Client: This site on the protein component of ribonuclease P, from Gammaproteobacteria, mixes arginines and histidines with a polar loop carrying an aspartate. How does an antibody Fv grip a surface so comfortable in water?

Target: MPWRVWGALRVNNQVKWGTEPSRNPVDACLPRQVRLRRAGDFRNLFARPAISVDACFAVRARRNGDQPARLGLAVSKKCARRAVDRNRIKRVVRESFRCRRHRLHGIDLVVVCRQRAVTLPNSRLFPSLTAHWKRLCATS

Starting Fv: VH: QVQLVQSGAEVKKPGASVKVSCKASGYNLTDYAMHWVRQAPGQGLEWMGRILLADGDTKYAPRLQDRVTMTRDTSTSTVYMELSSLRSEDTAVYYCASTTNDNDYWGQGTTVTVSS VL: DVVMTQSPLSLPVTLGQPASISCKSSQSLLDSDSNTFLNWFQQRPGQSPRRLIYQISKRQPGVPDRFSGSGSGTDFTLKISRVEAEDVGVYYCLQQLPISWLFGQGTRLEIK

Structure prediction before any mutation:
């Protein structure tokens, strides 16, 4: 990738979705307040149609009344039979969300894994998620 | 114990600016919004706008957007509201507030008096 | 433009009697989730506002159970089952929207 393209994006340090700063790849642990944990929250989100869909993920969202964005994950055995694959998808989604969650302020969301996601490397999953986040920001 | 502590009362002349501070302690507000609400004497509450502490994103009430500026200093957990081109009708008590599903925090209020 | 309208604006009440305050939005919001972020605040004389009710009907911790909220759609109500002297003040509804807060005009509760 030509450094001039990335240099321009880096100089434009106003947070473009494709130019997130280097992050600690460590701890995928999101703060408790940004996780959807209650069954009622999941039921509410699944009562709505997906608002952003591609080959890898389907995203459902609702407004949360001026709270930090919260993330729920739906990575079923139908999507990914092996636990190692489910865990990989969960880590990728959480890391993508962690890096960009402040842009999603006021939105609760659930990311539903689709089978195609399992067959792709992380380098293809991150751009897919970034596109989903951009769409959510445009509609908020 | 969570506290929102605001700067002291101000007396200003028409045409001047005022900058009110709101410092949060005892709670990590980094992920949350801080709202500003004012109340003219004998009047109701008027929403002025809000700022997200994490990235400084702002939304302002349309009536005030030409004159209000909100900023923050994450290192001191402090939010600022600046209102320019003051008029006598800007005389009010100014509150900072952070209200979510589980939390309700309000500053003590800052009286700003605009008089010639 | 969505406007929150409270009634009555002035509410004299005898101690120990019930009180009821109405808050109506001028139109139904397209996103029904916006109506679930309806709050009620109390402002006692000389004090900052404090929240009594959030999400239409949930009491803030420490709020007496004589305060209750109800409603749906465009119509919301705050009830005080038995008014006490400490309840004197102005009551506001607040609709929290994604990009703004919409306050009602306030209802002044007084002991007659």
């Amino acid at each position: 990738m030509p450094w001039r393209v990335w240099g321009a994006l880096r100089v434009n340090n106003q947070v473009k979705w494709g130019t997130e700063p280097s992050r600690n790849p460590v701890d995928a642990c999101l703060p408790r307040q940004v996780r959807l944990r209650r069954a009622g929250d999941f039921r509410n989100l699944f009562a709505r149609p997906a608002i952003s869909v591609d080959a890898c993920f389907a995203v459902r969202a609702r407004r949360n009344g001026d709270q930090p964005a919260r993330l729920g994950l739906a990575v079923s055995k139908k999507c990914a039979r092996r636990a190692v694959d489910r865990n990989r998808i969960k880590r990728v989604v959480r890391e993508s969300f962690r890096c960009r969650r402040h842009r999603l302020h006021g939105i609760d969301l659930v990311v539903v894994c689709r089978q195609r996601a399992v067959t792709l490397p992380n380098s293809r999953l991150f751009p897919s998620l970034t596109a989903h986040w951009k769409r959510l920001c445009a509609t908020s | 114990q969570v506290q929102l502590v605001q700067s002291g009362a101000e007396v200003k002349k028409p045409g001047a600016s005022v900058k009110v501070s709101c410092k949060a302690s005892g709670y990590n507000l980094t992920d949350y919004a801080m709202h500003w609400v004012r109340q003219a004497p004998g009047q109701g509450l008027e929403w002025m706008g809000r700022i997200l502490l994490a990235d400084g994103d702002t939304k302002y009430a349309p009536r005030l957007q030409d004159r209000v500026t909100m900023t923050r200093d994450t290192s001191t957990s402090t939010v600022y509201m600046e209102l320019s081109s003051l008029r006598s009708e800007d005389t009010a008590v100014y509150y900072c507030a952070s209200t979510t599903n589980d939390n309700d925090y309000w500053g003590q209020g800052t009286t700003v008096t605009v008089s010639s | 433009d969505v406007v929150m309208t409270q009634s009555p604006l002035s509410l004299p009440v005898t101690l120990g009697q019930p009180a009821s305050i109405s808050c109506k939005s001028s139109q139904s919001l397209l996103d029904s989730d916006s109506n679930t972020f309806l709050n009620w605040f109390q402002q006692r004389p000389g004090q900052s506002p404090r929240r009594l009710i959030y999400q239409i009907s949930k009491r803030q911790p420490g709020v007496p159970d004589r305060f209750s909220g109800s409603g749906s759609g465009t119509d919301f109500t705050l009830k005080i089952s038995r008014v006490e002297a400490e309840d004197v003040g102005v009551y506001y509804c607040l609709q929290q929207l994604p990009i703004s807060w919409l306050f009602g005009q306030g209802t002044r509760l007084e002991i007659k």

Consultant: It must repay the cost of displacing that water through charge pairing, hydrogen bonds and packing. Every structure and binding outcome here is computed, not measured. Numbering is sequential along each chain; residues marked HC (heavy chain) or LC (light chain) are the binder's, and unmarked ones are the target's. Each mutant is compared with the reference, the best design so far.

Client: What does LC D31E/F37M do?

Consultant: It is predicted to weaken binding. In CDR-L1, LC Asp31 forms a salt bridge with Arg63, while LC Phe37 lies against Arg63, Asn64 and Gly65. The pose shifts, the longer glutamate finds no steady partner, and methionine keeps only Gly65. Either loss could matter.

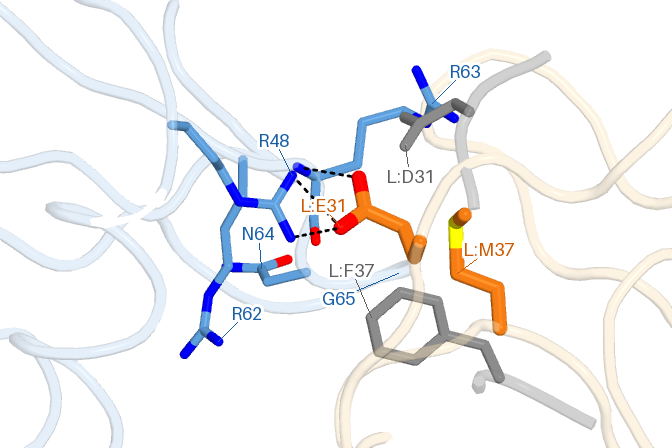
LC D31E/F37M near Arg48 and Arg62 to Gly65, with old side chains gray, new ones orange and target residues blue. Dashes in these pictures mark polar contacts in a single prediction; the text follows the consensus of the predictions, so the two can differ.

Client: And HC D55G/D104S?

Consultant: This mutant is predicted to bind more weakly. HC Asp55 in CDR-H2 only grazes His102, glycine loses that touch, and neither residue at HC 104 holds the target. HC Asn101 gains a hydrogen bond to the Asn64 backbone as the pose moves, so the contacts hardly explain the decline.

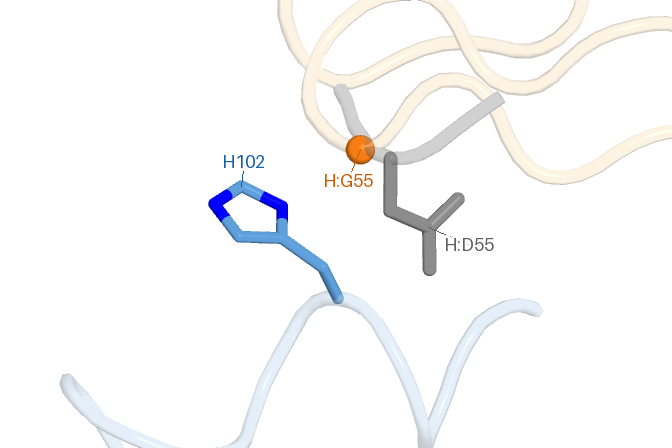
HC D55G beside His102.

Client: What about HC D31M/A54R?

Consultant: Predicted binding is far weaker, with no reliable pose. Methionine cannot reproduce the salt bridge from HC Asp31, in CDR-H1, to Arg101. Arginine replaces little HC Ala54 against His102, plausibly bringing bulk and positive charge to an already basic helix.

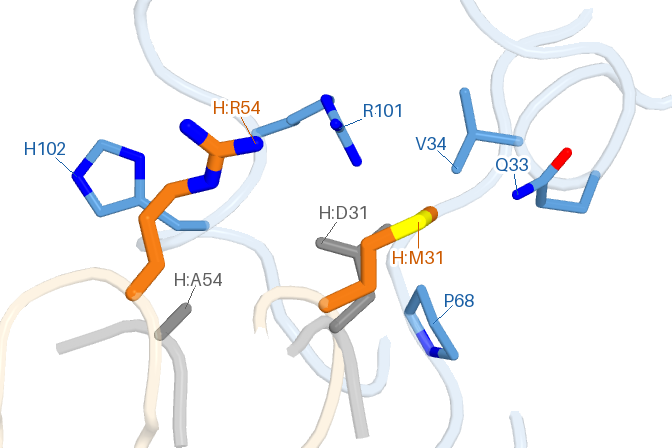
HC D31M/A54R near Pro68, Arg101 and His102.

Client: How does HC Y32F with LC D33S/F37S fare?

Consultant: It is predicted to weaken binding, and its placement is uncertain. HC Tyr32, which rests on Pro68, loses its hydroxyl. The serines remove the charge pairing LC Asp33 with Arg48 and the ring of LC Phe37, probably the larger sacrifices.

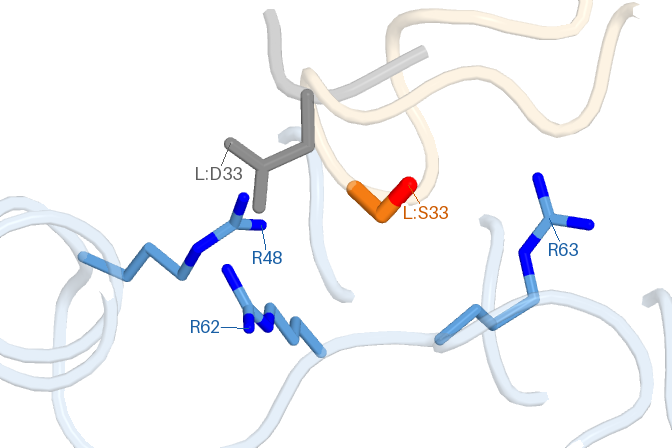
LC D33S near Arg48, Arg62 and Arg63.

Client: And HC Y32N with LC F37N?

Consultant: Weaker binding is predicted. Both rings give way to small amides that merely brush the target's loop. The shifted pose gains a salt bridge from HC Arg50 to Asp66, but loses the one to Arg63 and brings LC Lys58 near the like-charged Arg38. Broad aromatic faces seem to suit this loop better.

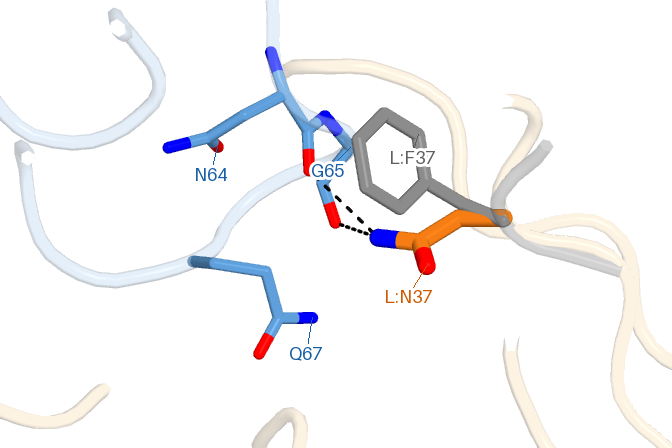
LC F37N near Asn64, Gly65 and Gln67, with the old binder laid onto the new pose.

Client: What happens with HC D31E/D55G and LC W101L?

Consultant: The mutant is predicted to bind much more weakly, and no dependable pose emerges. The acid facing Arg101 lengthens, and side chains skimming His102 and Asp66 shrink. LC Trp101 might support the CDR-L3 region structurally, but its role isn't isolated.

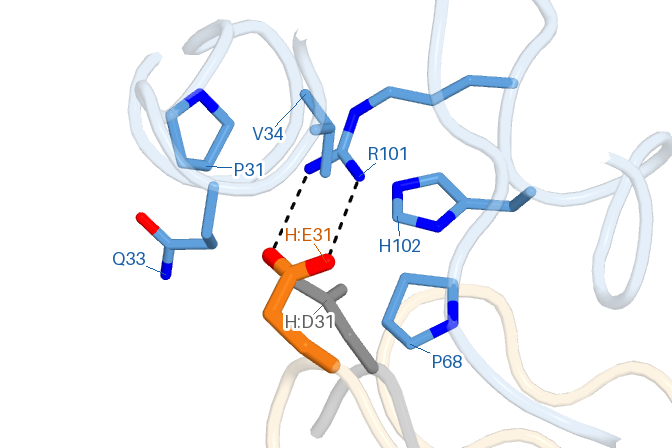
HC D31E near Pro68, Arg101 and His102.

Client: What about HC N101P alone?

Consultant: It is predicted to strengthen binding, and becomes the reference. In CDR-H3, HC Asn101 packs against Gln67; proline reaches Gly65 as well. The pose adjusts, HC Asp102 hydrogen-bonds to Gln67, and LC Pro98 meets Trp6. Proline's constrained backbone may favor a loop shape that fits this pose.

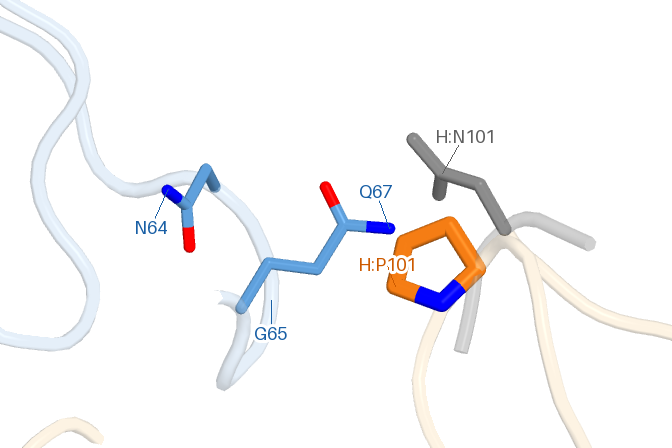
HC N101P near Asn64, Gly65 and Gln67.

Client: And HC P101D with LC D33S?

Consultant: The pair is predicted to weaken binding. HC Asp101 keeps Gln67 but loses Gly65, and neighboring CDR-H3 contacts with Gln67 disappear. LC Ser33 rests on Arg62, giving up the Arg48 salt bridge. A new hydrogen bond from HC Asp31 to Gln33 apparently cannot compensate.

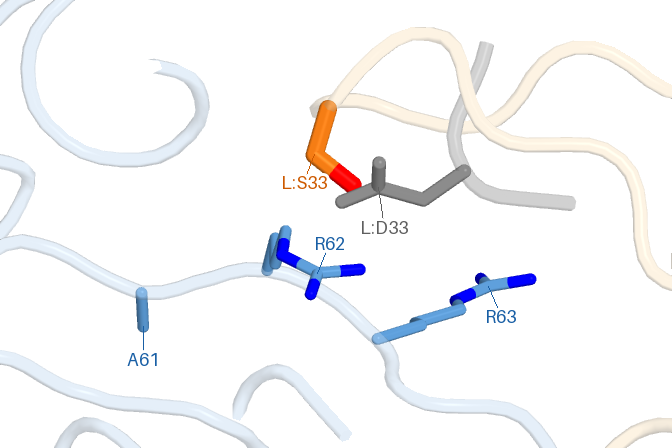
LC D33S near Ala61, Arg62 and Arg63, with the old binder laid onto the new pose.

Client: How about HC L52I/D57I with LC Q96I?

Consultant: This mutant is predicted to bind more tightly, so all three mutations carry forward. HC Ile52 adds His102 to leucine's contact with His105. Two positions without steady partners now engage: HC Ile57 on Arg103, and LC Ile96 on Gly65 and Asp66. Some CDR-H3 contacts go as the pose shifts. Even charged residues offer hydrocarbon surface, so added packing plausibly explains the joint gain.

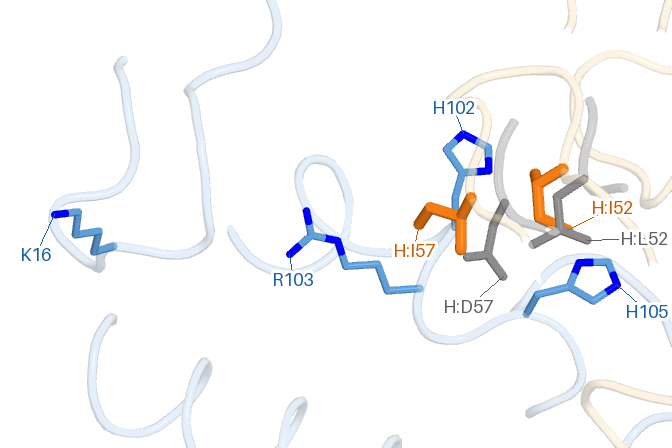
HC L52I/D57I near His102, Arg103 and His105.

Client: What does HC D31E/D55G with LC I96R do?

Consultant: Predicted binding is about unchanged, and the reference stays. HC Glu31 retains the Arg101 salt bridge without aspartate's packing on Pro68 and His102. HC Gly55 eases away from His102, and LC Arg96 keeps only Gly65. These losses may be minor or offset.

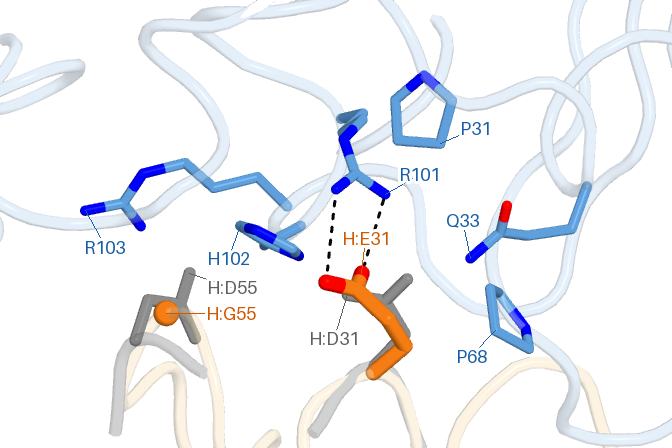
HC D31E/D55G near Pro68, Arg101, His102 and Arg103.

Client: And HC Y32F/T99D with LC D33Q?

Consultant: They are predicted to weaken binding. HC Phe32 still covers Pro68. Replacing light touches, HC Asp99 makes a backbone hydrogen bond to Gln67, and LC Gln33 packs on Arg48 and bonds to the Ala61 backbone. HC Asp31 loses its His102 contact, but the cause is unclear; adding an acid near Asp66 or removing one near Arg48 could cost something.

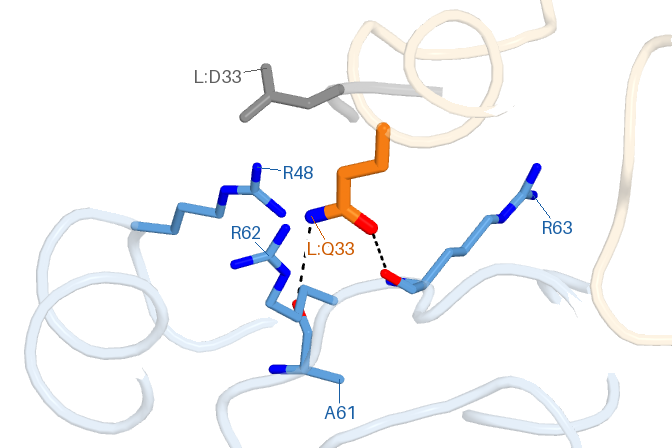
LC D33Q near Arg48, Ala61, Arg62 and Arg63.

Client: What about HC D55G with LC L97G?

Consultant: Tighter binding is predicted, making this the reference. HC Gly55 only skims His102, where aspartate packs, and LC 97 grazes Arg63 either way. Contacts don't explain the gain. Glycine may relieve loop strain, though the mixed results with HC D55G prevent crediting it alone.

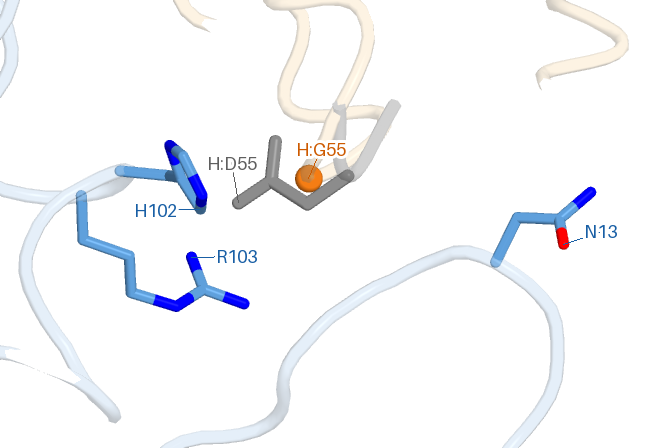
HC D55G near Asn13, His102 and Arg103.

Client: And HC A33S/T100Q with LC G97R?

Consultant: This combination is predicted to bind more weakly. HC Ser33 gains a hydrogen bond to Asp66, while HC 100 stays at the fringe of Gln67. LC Arg97 puts positive charge beside Arg63, and repulsion may drive the shift that separates HC Pro101 from Gln67 and LC Pro98 from Ser140.

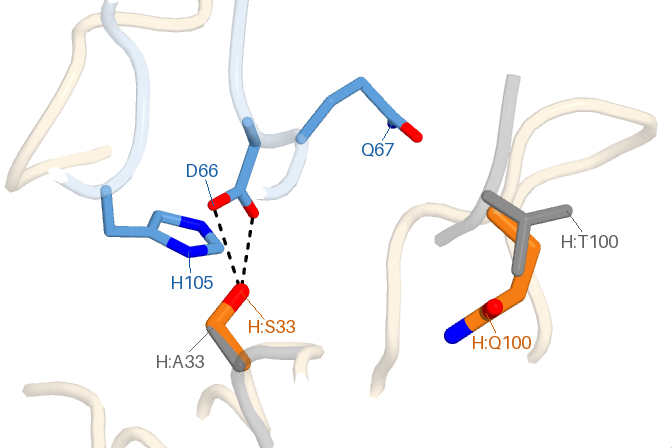
HC A33S/T100Q near Asp66, Gln67 and His105.

Client: How does HC L53M/P101N with LC D31E fare?

Consultant: Predicted binding stays about level, so nothing is adopted. HC 53 has no steady partner either way, and LC 31 loses only a faint touch on Arg48. HC Asn101 packs on Gln67 as proline does, suggesting that proline matters less in this background.

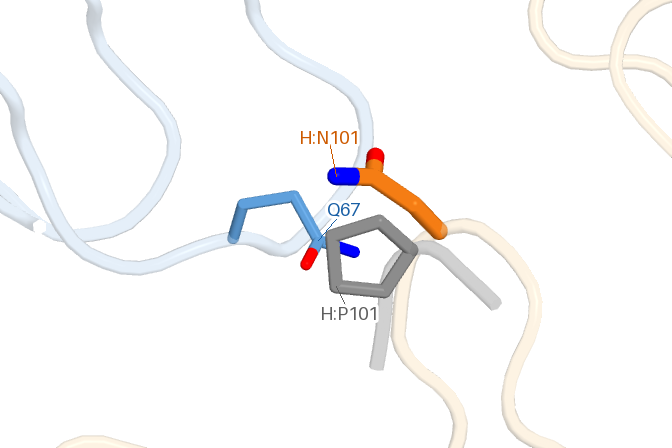
HC P101N beside Gln67.

Client: What about HC A54Y with LC N35L/G97F?

Consultant: It is predicted to weaken binding. HC Tyr54 meets His102 as alanine does, and LC Leu35 settles more fully on Arg62. LC Phe97 finds no steady partner, and the shifted pose parts LC Pro98 from Ser140. The added bulk may disturb the fit.

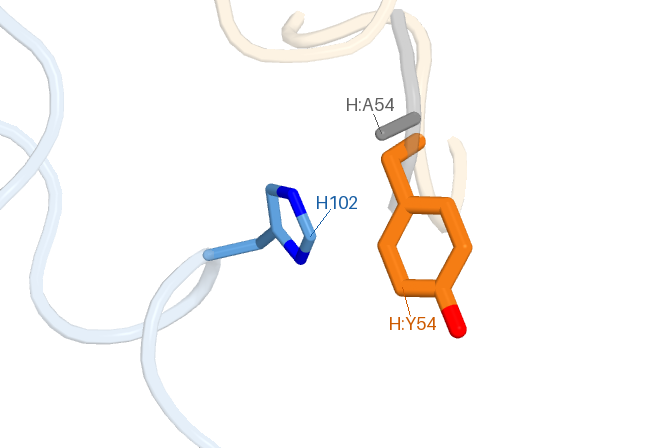
HC A54Y beside His102.

Client: And HC D104S alone?

Consultant: It leaves predicted binding essentially unchanged. Neither side chain at this CDR-H3 position makes steady target contact, so its charge appears dispensable here.

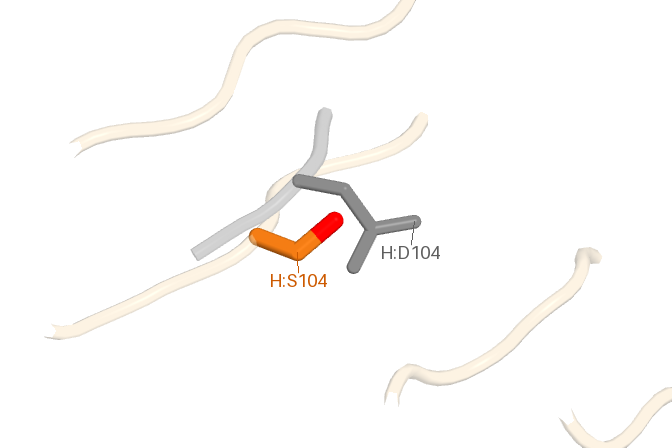
HC D104S, with no target residue close enough to draw.

Client: Which design comes out best overall?

Consultant: The one carrying HC L52I/D55G/D57I/N101P and LC Q96I/L97G. It is predicted to bind far more tightly than the start, with moderate confidence in its interface.

Final Fv: VH: QVQLVQSGAEVKKPGASVKVSCKASGYNLTDYAMHWVRQAPGQGLEWMGRIILAGGITKYAPRLQDRVTMTRDTSTSTVYMELSSLRSEDTAVYYCASTTPDNDYWGQGTTVTVSS VL: DVVMTQSPLSLPVTLGQPASISCKSSQSLLDSDSNTFLNWFQQRPGQSPRRLIYQISKRQPGVPDRFSGSGSGTDFTLKISRVEAEDVGVYYCLQIGPISWLFGQGTRLEIK

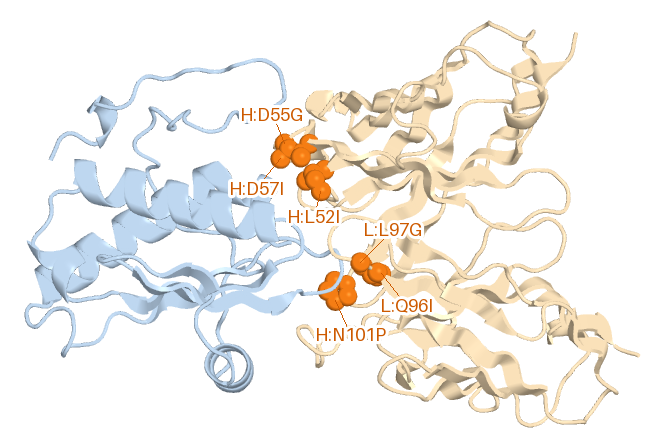
The final complex, target pale blue and binder pale orange, with side chains that differ from the start as orange spheres.

Client: So what does this target want?

Consultant: The predictions favor acids at HC 31 and LC 33, facing Arg101 and Arg48, with packing between them. Along the target's loop, that means aromatics at LC 37 on Arg63 to Gly65 and at HC 32 on Pro68, plus HC His35 hydrogen-bonding to Asp66. LC Ile96, LC Pro98 and HC Pro101 add nonpolar contact, though LC 96 and HC 101 appear to tolerate alternatives. Around His102, Arg103 and His105, they favor isoleucines at HC 52 and 57 beside a small HC 54, with glycines at HC 55 and LC 97.

They disfavor removing those acids or rings, adding bulk at HC 54 or LC 97, and placing positive charge against the target's arginines. Most of these mutations come in groups, so the overall pattern is firmer than any single assignment.